Target, the bacterial sulfur reduction protein DsrE: MDKTLAFIITKDKHINYIVGLVSAAAKKNYDIKIFIMDRGVFLTENDKFISIIKKNNIGNVSVCEYSCNVNGVSSRTKEFNYASQFENAKMINKLKKHDRIVLF

Starting antibody Fv: VH: EVQLLESGGGLVQPGGSLRLSCAASGFTFRTFDMSWVRQAPGKGLEWVSTINDNGNKTYDAESVKGRFTISRDNSKNTLYLQMNSLRAEDTAVYYCAKHGTGWFVSSEEENVPPWGQGTLVTVSS VL: QSALTQPRSVSGSPGQSVTISCTGTRSDIEELEDVSWYQQHPGKAPKVIIYDDSERPSGVPDRFSGSKSGNTASLTISGLQAEDEADYYCSADFDKKMLFGGGTKVTVL

Predicted complex (target, then binder):
């Protein structure tokens, strides 16, 4: 049974730990979903993070557009999905009992 | 508008090979798992293979395991099916399909799982 | 055979309602997930009419409704019309496999 690891990133602290854990999960072939909000949006400007997303072809990276505006993050990366608060409310409901959330 | 456009079907001899393609547009392709589904003449729908969003996990029906290989190129919004060692029972219309709903969609229209017109594969001597 | 069981056929007169059931046949299917319903007219490709258990795509009449409880899903066609005569298939996700029902022929009397 394959497992999804959903990363919810709300803070800009510990960026190296976040990048390391995402990279390790990708090497173990987890299904990776990443949601970035609040001060976590500064991670979208981190070259190490962008590189790991590209290298591992991680397509499900969603960035809260409101959080970007509040924190003055104006850059956009084509690999990320910048969403209004219009996101499908079913994200949490898609997680199955064997899936896990990692919160930063 | 979400669109899926299958191609690459044709007539092939038993034991032959074909490669199917599916061009996707109107949704963020890289965020969805994708599947191939087939329908033999006069029969129901049959799942063939699934590939996850980043392409690192694949799932095959027992009837095609070891013979068919699903793949994707997210930079080209394209899904593929490499079919080897074809048999008469593989004769069908092959459809490309989104598998399930998206985790992070920009609109509800992206969650609609449309079907293309399909591409016919005929395996016959 | 099919991992999902559907009745082979149902029929109704114009204006009536018909319901098609879709039930998991394997004991390891405790709950259906991501249920979709497809309508297929003769010679045509299937068309999605319900997805994500109960969601209706734009352009599909609201007389089509889907529901799900446990290992059973249902498609209800209210106000049956002649153009509803078609084959109907259900599908569900199970460990990234698309399970399909065997199809139900709807006949409008």
């Amino acid at each position: 049974m394959d497992k999804t690891l959903a990363f919810i990133i709300t803070k800009d602290k510990h960026i190296n730990y976040i990048v390391g854990l995402v990279s390790a999960a990708a090497k173990k072939n987890y299904d990776i979903k990443i949601f970035i909000m609040d001060r976590g949006v500064f991670l979208t400007e981190n070259d190490k993070f962008i590189s790991i997303i590209k290298k591992n072809n991680i397509g499900n990276v969603s960035v809260c557009e409101y959080s970007c505006n509040v924190n003055g993050v104006s850059s956009r990366t084509k690999e990320f999905n910048y969403a209004s608060q219009f996101e499908n409310a079913k994200m949490i409901n898609k997680l199955k009992k064997h899936d896990r959330i990692v919160l930063f | 508008e979400v669109q899926l456009l299958e191609s690459g079907g044709g007539l092939v001899q038993p034991g032959g090979s074909l490669r199917l393609s599916c061009a996707a547009s109107g949704f963020t392709f890289r965020t969805f798992d994708m599947s191939w589904v087939r329908q033999a003449p006069g029969k129901g729908l049959e799942w063939v293979s699934t590939i996850n969003d980043n392409g690192n996990k694949t799932y095959d029906a027992e009837s095609v395991k070891g013979r068919f290989t699903i793949s994707r190129d997210n930079s080209k919004n394209t899904l593929y099916l490499q079919m080897n060692s074809l048999r008469a029972e593989d004769t069908a219309v092959y459809y490309c399909a989104k598998h399930g709903t998206g985790w992070f969609v920009s609109s509800e229209e992206e969650n609609v799982p449309p079907w293309g017109q399909g591409t016919l594969v005929t395996v016959s001597s | 055979q099919s991992a999902l069981t559907q009745p082979r056929s149902v029929s109704g007169s114009p204006g009536q309602s018909v319901t098609i059931s879709c039930t998991g046949t394997r004991s390891d299917i405790e709950e259906l997930e991501d249920v979709s319903w497809y309508q297929q007219h003769p010679g045509k490709a299937p068309k999605v009419i319900i997805y994500d258990d109960s969601e209706r795509p734009s352009g599909v009449p609201d007389r089509f409704s889907g529901s799900k409880s446990g290992n059973t899903a249902s498609l209800t066609i209210s106000g049956l019309q002649a153009e509803d005569e078609a084959d109907y298939y259900c599908s569900a996700d199970f460990d990234k496999k698309m399970l399909f029902g065997g199809g139900t022929k709807v006949t409008v009397l």

The prefixes H: and L: mark the antibody's heavy and light chains, each numbered sequentially, and unprefixed residues belong to the target. The site spans the target's strand from Asp31 to Phe35, the loops around Asn29, Asn60 and Lys78, and the helix carrying Met91 and Lys94. The heavy-chain CDRs make most of the starting contacts, while the light chain forms salt bridges with Lys96.

All structures and binding outcomes here are computed estimates, not measurements. Each mutant is built on and compared with the reference, meaning the best design so far.

## Mutant 1

H:Lys57 in CDR-H2 forms a salt bridge with Asp2 and hydrogen-bonds to the Asn29 backbone. What does H:K57W do?

Result: Predicted binding is reduced. The mutant cannot be placed reliably on the target, so its contacts are unknown. The bulky indole may fit poorly beside the target's N-terminus.

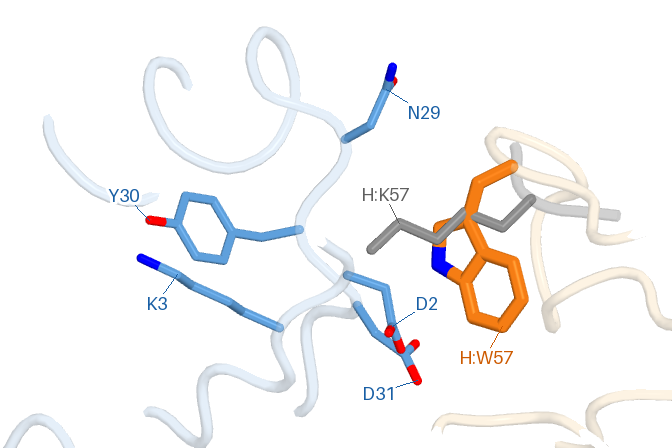
H:K57W near Asp2 and Asn29, with the old side chain gray, the new one orange and target residues blue. These views use one predicted model apiece and draw its polar contacts as dashes; the text counts only contacts that most of the models share.

## Mutant 2

H:Ser107 in CDR-H3 has no lasting contact with the target. How does H:S107G fare?

Result: The mutation is computed to be unfavorable, and the binding mode becomes uncertain. Contacts do not explain this, though glycine could make the loop too flexible.

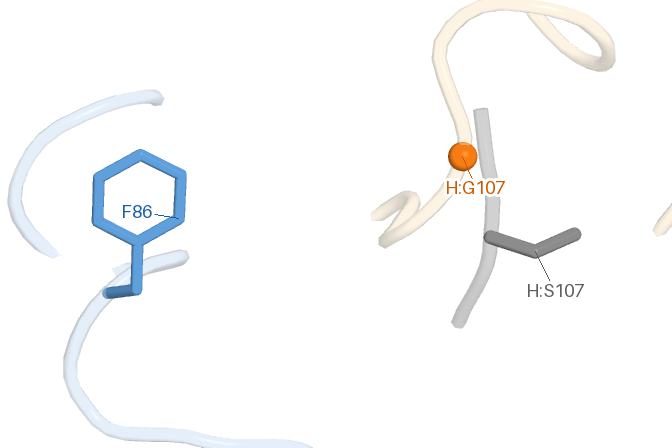
H:S107G with the target's Phe86.

## Mutant 3

H:Asn54 in CDR-H2 rests against Asn57 and hydrogen-bonds to it through the backbone. What follows from H:N54M?

Result: Predicted binding is greatly improved, and this becomes the reference. Methionine lies against Asp31, Ile32, Asn57 and Ile58. H:Asn56 gains a hydrogen bond to the Tyr30 backbone, while H:Asn52 loses its bond to Asp31. A flexible, nonpolar side chain probably fills the space by the isoleucines better than a short amide does.

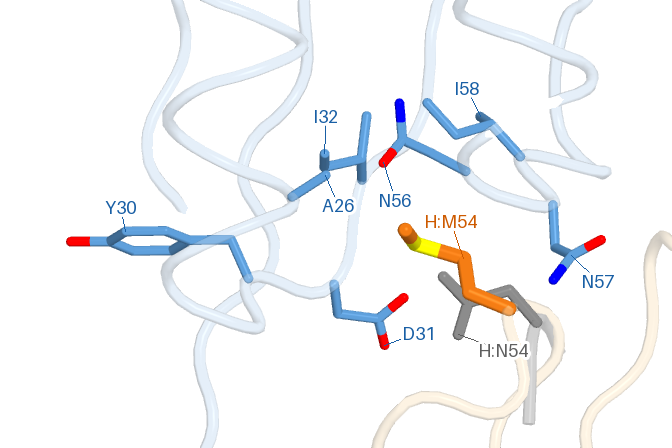
H:N54M among Asp31, Ile32, Asn57 and Ile58.

## Mutant 4

H:Val105 in CDR-H3 only grazes Glu87. Does H:V105P make a difference?

Result: Predicted binding is essentially unchanged, so valine stays. Proline brushes Glu87 and Lys90, and a salt bridge between L:Lys96 and Asp31 disappears. This position seems too peripheral to matter much.

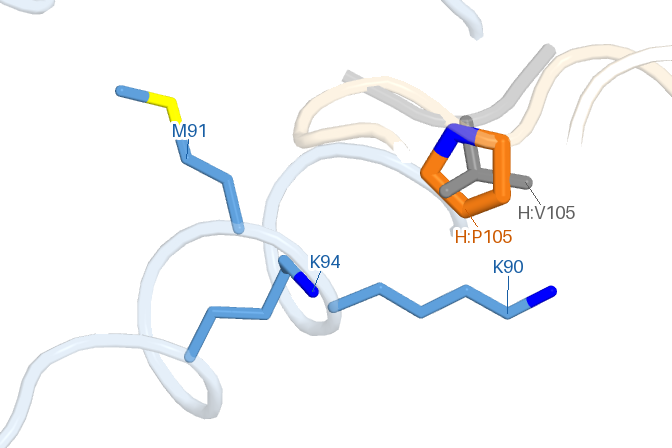
H:V105P beside Lys90, Met91 and Lys94.

## Mutant 5

H:Ser106, next along the loop, also makes only faint contact with Glu87. What about H:S106Y?

Result: The mutation is computed to be about neutral and is not kept. Tyrosine reaches Asn81 and hydrogen-bonds to it, but that may merely repay the cost of stripping water from the polar groups.

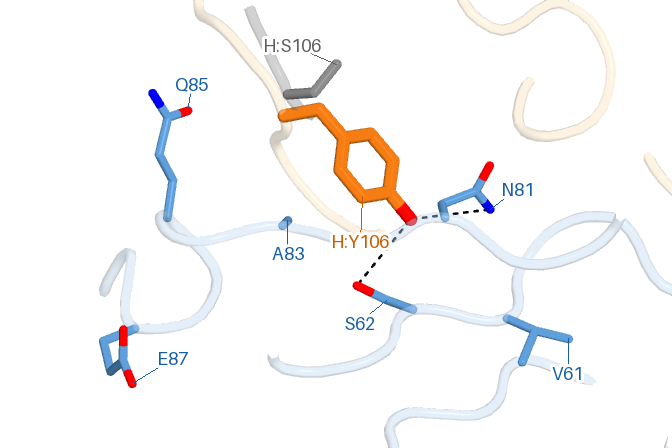
H:S106Y near Asn81 and Glu87.

## Mutant 6

H:Trp103 in CDR-H3 sits against Thr4, Lys33, Lys94 and Leu95. How does H:W103D compare?

Result: It is predicted to diminish binding severely, and no trustworthy complex emerges. Nearby lysines might seem to invite an acid, but their long hydrocarbon stems, together with Leu95, probably need the broad face of the indole.

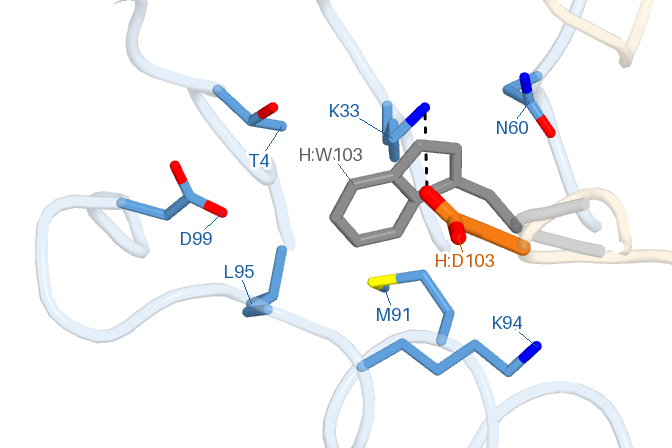
H:W103D amid Thr4, Lys33, Lys94 and Leu95.

## Mutant 7

H:Lys57 still pairs with Asp2 and bonds to the Asn29 backbone. What is the effect of H:K57L?

Result: This mutation is predicted to boost binding and joins H:N54M in the reference. Leucine stays against Asp2 and Asn29 without either polar bond. H:Asn52 regains its hydrogen bond to Asp31, and L:Lys96 loses its salt bridge there. The charge at H:57 thus appears dispensable, which suggests that tryptophan's difficulty was size or shape.

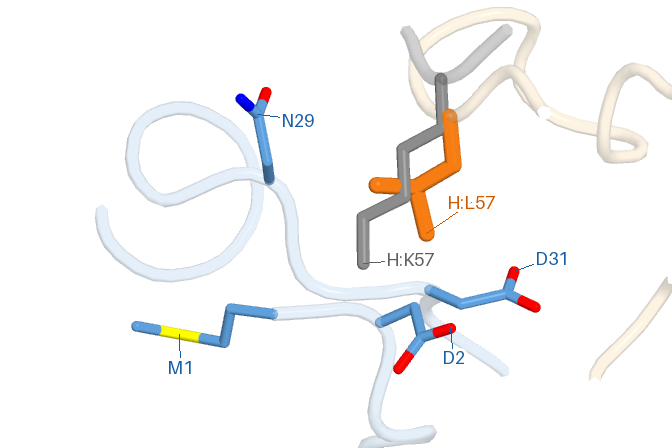
H:K57L beside Asp2 and Asn29.

## Mutant 8

H:Val112, late in CDR-H3, makes no persistent target contact. Does H:V112A matter?

Result: Predicted binding holds level, and the reference stands. Alanine does not engage the target either, and the loop apparently tolerates the smaller side chain.

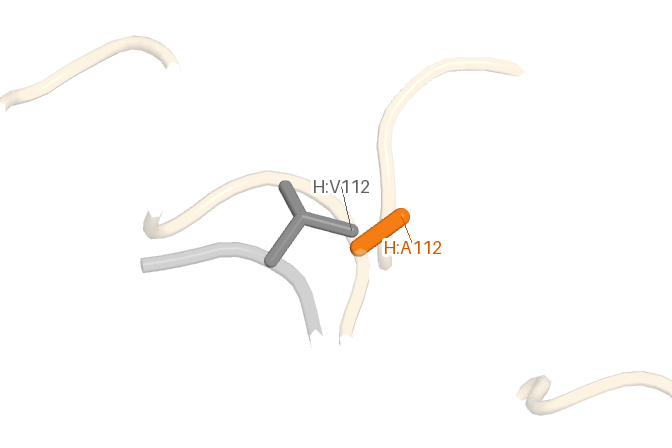
H:V112A, with no target residue close enough to be drawn.

## Mutant 9

H:Asn56 in CDR-H2 hydrogen-bonds to the Tyr30 backbone. What happens with H:N56D?

Result: The change is computed to be highly unfavorable, leaving no dependable bound arrangement. Aspartate has nearly the same shape but cannot donate a side-chain hydrogen bond. It probably sets a negative charge against a backbone carbonyl, in an already acidic neighborhood.

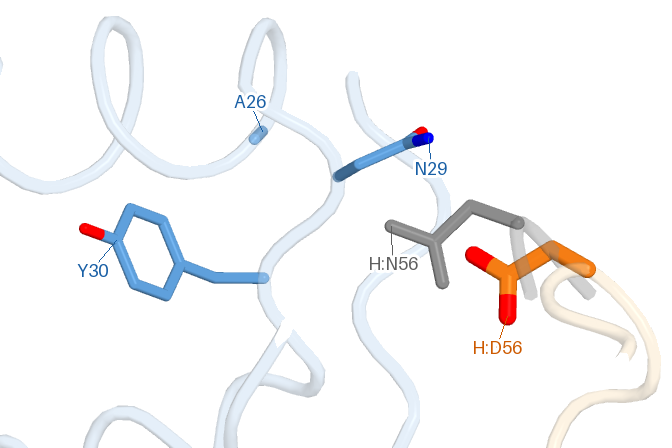
H:N56D near Ala26, Asn29 and Tyr30.

## Mutant 10

H:Thr101 in CDR-H3 hydrogen-bonds to Lys94. How does H:T101S perform?

Result: There is no appreciable shift in predicted binding, and threonine is retained. Serine makes the same bond, so the methyl group seems to contribute little.

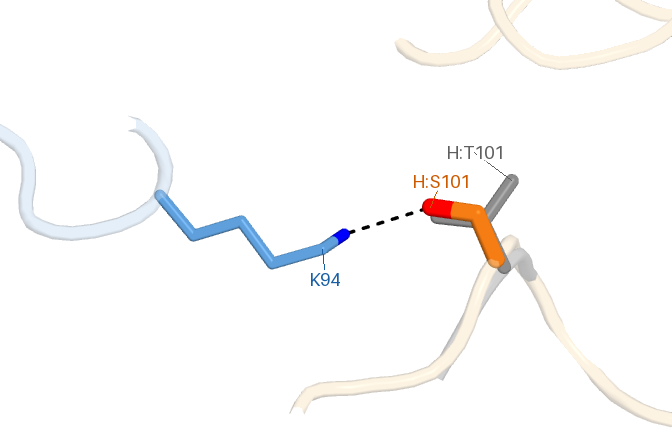
H:T101S with Lys94.

## Mutant 11

H:Thr31 in CDR-H1 touches Asn60 and bonds to it through the backbone. What does H:T31Y bring?

Result: Predicted binding is reduced. Tyrosine preserves the backbone bond and meets Gly59 and Asn81, but H:Arg30 loses its hydrogen bonds to Asn81 and the Phe80 backbone. The ring may gain its contacts by crowding out its neighbor.

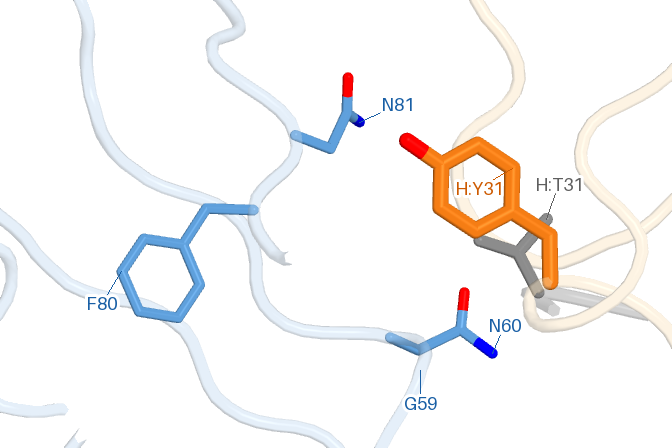
H:T31Y beside Gly59, Asn60 and Asn81.

## Mutant 12

H:Arg30 in CDR-H1 lies along Gly59 and Glu79, hydrogen-bonding to Asn81 and the backbone from Lys78 to Phe80. What is the outcome of H:R30L?

Result: The mutation is computed to be unfavorable. Leucine keeps only the Gly59 contact, and H:Thr31 sits less closely on Asn60. Arginine's reach and hydrogen-bond donors likely suit this loop's exposed backbone.

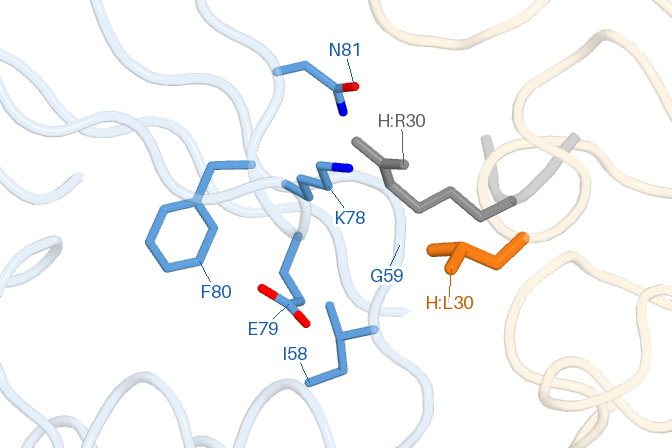
H:R30L near Gly59, Lys78, Glu79 and Asn81.

## Mutant 13

H:Asp53 in CDR-H2 pairs with Lys33 and hydrogen-bonds to Asn60, but lies near the like charge of Asp31. L:Lys96 in CDR-L3 now only skims Asp31. What does H:D53S/L:K96W do?

Result: Predicted binding is improved, and both mutations enter the reference. Serine keeps the Asn60 bond while giving up both the salt bridge and the repulsion. L:Trp96 settles against Asp31, and H:Trp103 gains contact with Ile34 and Ser62, though CDR-H1 loses some contacts. Charge relief, added surface or both could be responsible, since neither mutation is tested alone.

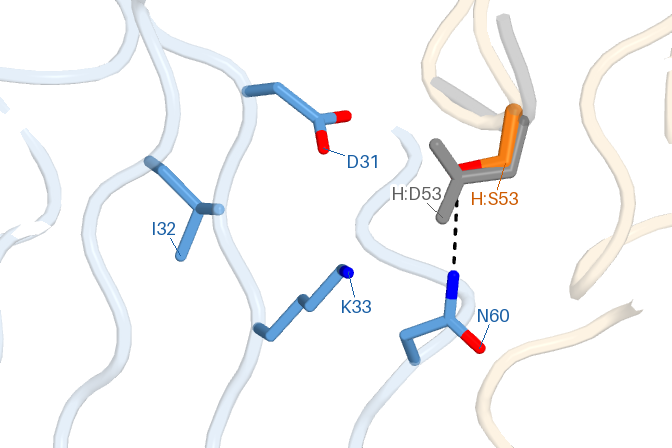
H:D53S among Asp31, Lys33 and Asn60.

## Mutant 14

H:Phe104 in CDR-H3 now contacts Asn81, Ala83 and Met91. How does H:F104I fare?

Result: It is predicted to boost binding and is carried forward. Isoleucine nestles against Asn60, Asn81 and Met91. H:Met54 and H:Asn56 both reach Ala26, and H:Val105 meets Lys90, although H:Arg30 loses its bond to Asn81. The smaller hydrophobic side chain may let the whole antibody seat more closely.

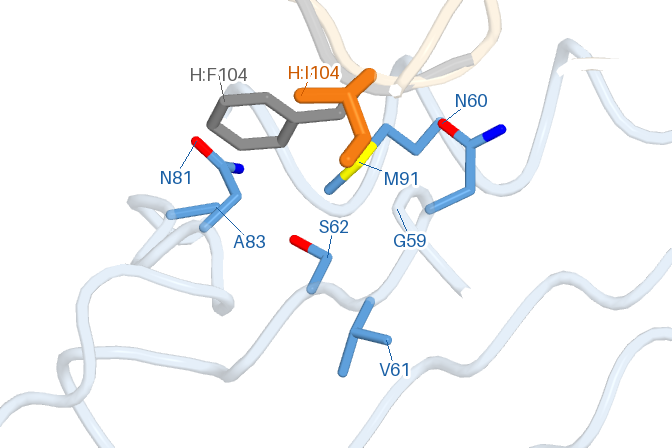
H:F104I beside Asn60, Asn81 and Met91.

## Mutant 15

H:Met54 touches Ala26, Asp31, Ile32, Asn57 and Ile58. In this altered setting, what does the reversion H:M54N do?

Result: Predicted binding falls, so methionine stays. Asparagine retains only Ile58, and H:Asn56 loses contact with Asn29, while H:Arg30 picks up Glu79. This agrees with Mutant 3 and supports the idea that filling this space matters.

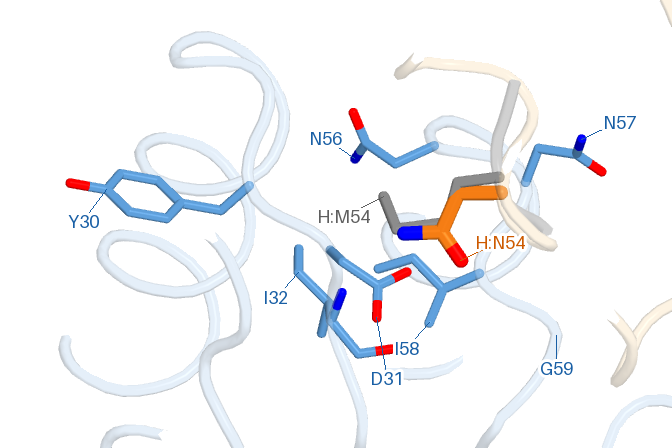
H:M54N near Asp31, Ile32, Asn57 and Ile58.

## Mutant 16

H:Val105 now leans on Lys90. What comes of H:V105D?

Result: Predicted binding is about the same, and the mutation is not adopted. Aspartate forms a salt bridge with Lys90, but such pairs often gain little where water can compete. As with proline, the position appears tolerant.

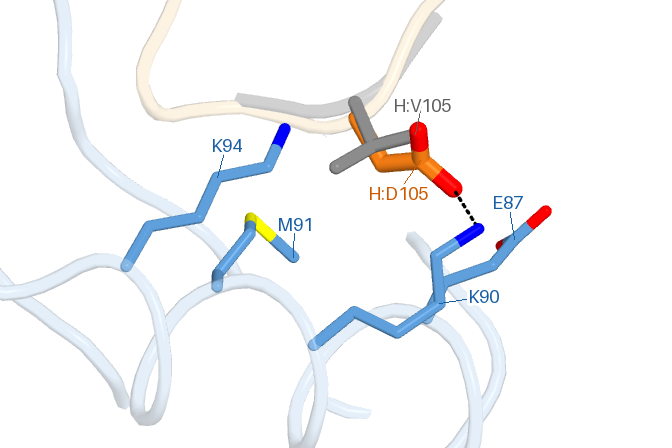
H:V105D beside Glu87 and Lys90.

## Mutant 17

H:Asn56 now bonds to the backbones of Ala26 and Tyr30 and touches Asn29. How does H:N56F compare?

Result: It is predicted to diminish binding sharply and is discarded. The ring contacts Asn29 and Tyr30, but the hydrogen bonds vanish. H:Met54 loses Ala26 and H:Leu57 loses Lys3. Together with the aspartate mutant, this points to a need for a compact, neutral hydrogen-bond donor.

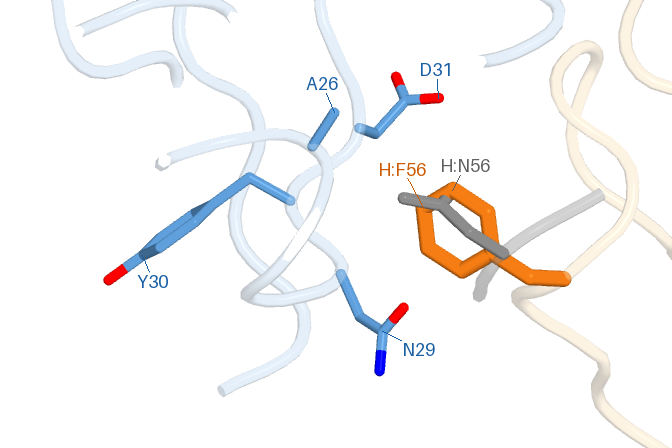
H:N56F near Ala26, Asn29 and Tyr30.

## The resulting design

The best design is Mutant 14, carrying H:D53S/H:N54M/H:K57L/H:F104I/L:K96W. Its predicted binding is far better than that of the starting antibody, and its interface is modelled with confidence.

Final sequence: VH: EVQLLESGGGLVQPGGSLRLSCAASGFTFRTFDMSWVRQAPGKGLEWVSTINSMGNLTYDAESVKGRFTISRDNSKNTLYLQMNSLRAEDTAVYYCAKHGTGWIVSSEEENVPPWGQGTLVTVSS VL: QSALTQPRSVSGSPGQSVTISCTGTRSDIEELEDVSWYQQHPGKAPKVIIYDDSERPSGVPDRFSGSKSGNTASLTISGLQAEDEADYYCSADFDWKMLFGGGTKVTVL

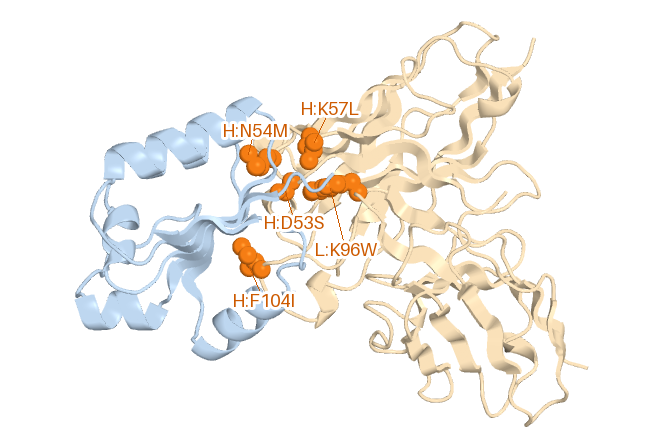
The whole final complex, with the target pale blue, the binder pale orange and side chains that differ from the start as orange spheres.

## What this target wants

The predictions favor nonpolar anchors of suitable size. Methionine at H:54 fills the space among Ala26, Ile32 and Ile58, and tryptophan at H:103 covers Lys33 to Phe35, Met91 and Leu95. At H:104, isoleucine is preferred to phenylalanine beside Met91. At H:57, leucine is preferred to both lysine and tryptophan.

Around these anchors, they favor hydrogen-bond donors facing the target's backbone: asparagine at H:56 for Ala26 and Tyr30, and arginine at H:30 for Lys78. Near Asp31, serine at H:53 and tryptophan at L:96 are favored as a pair.

The computed results argue against an acid at H:56 or H:103, a bulky ring at H:31, H:56 or H:57, leucine at H:30, and glycine at H:107. The substitutions tried at H:101, H:105, H:106 and H:112 leave predicted binding about where it was, even when they add a hydrogen bond or salt bridge.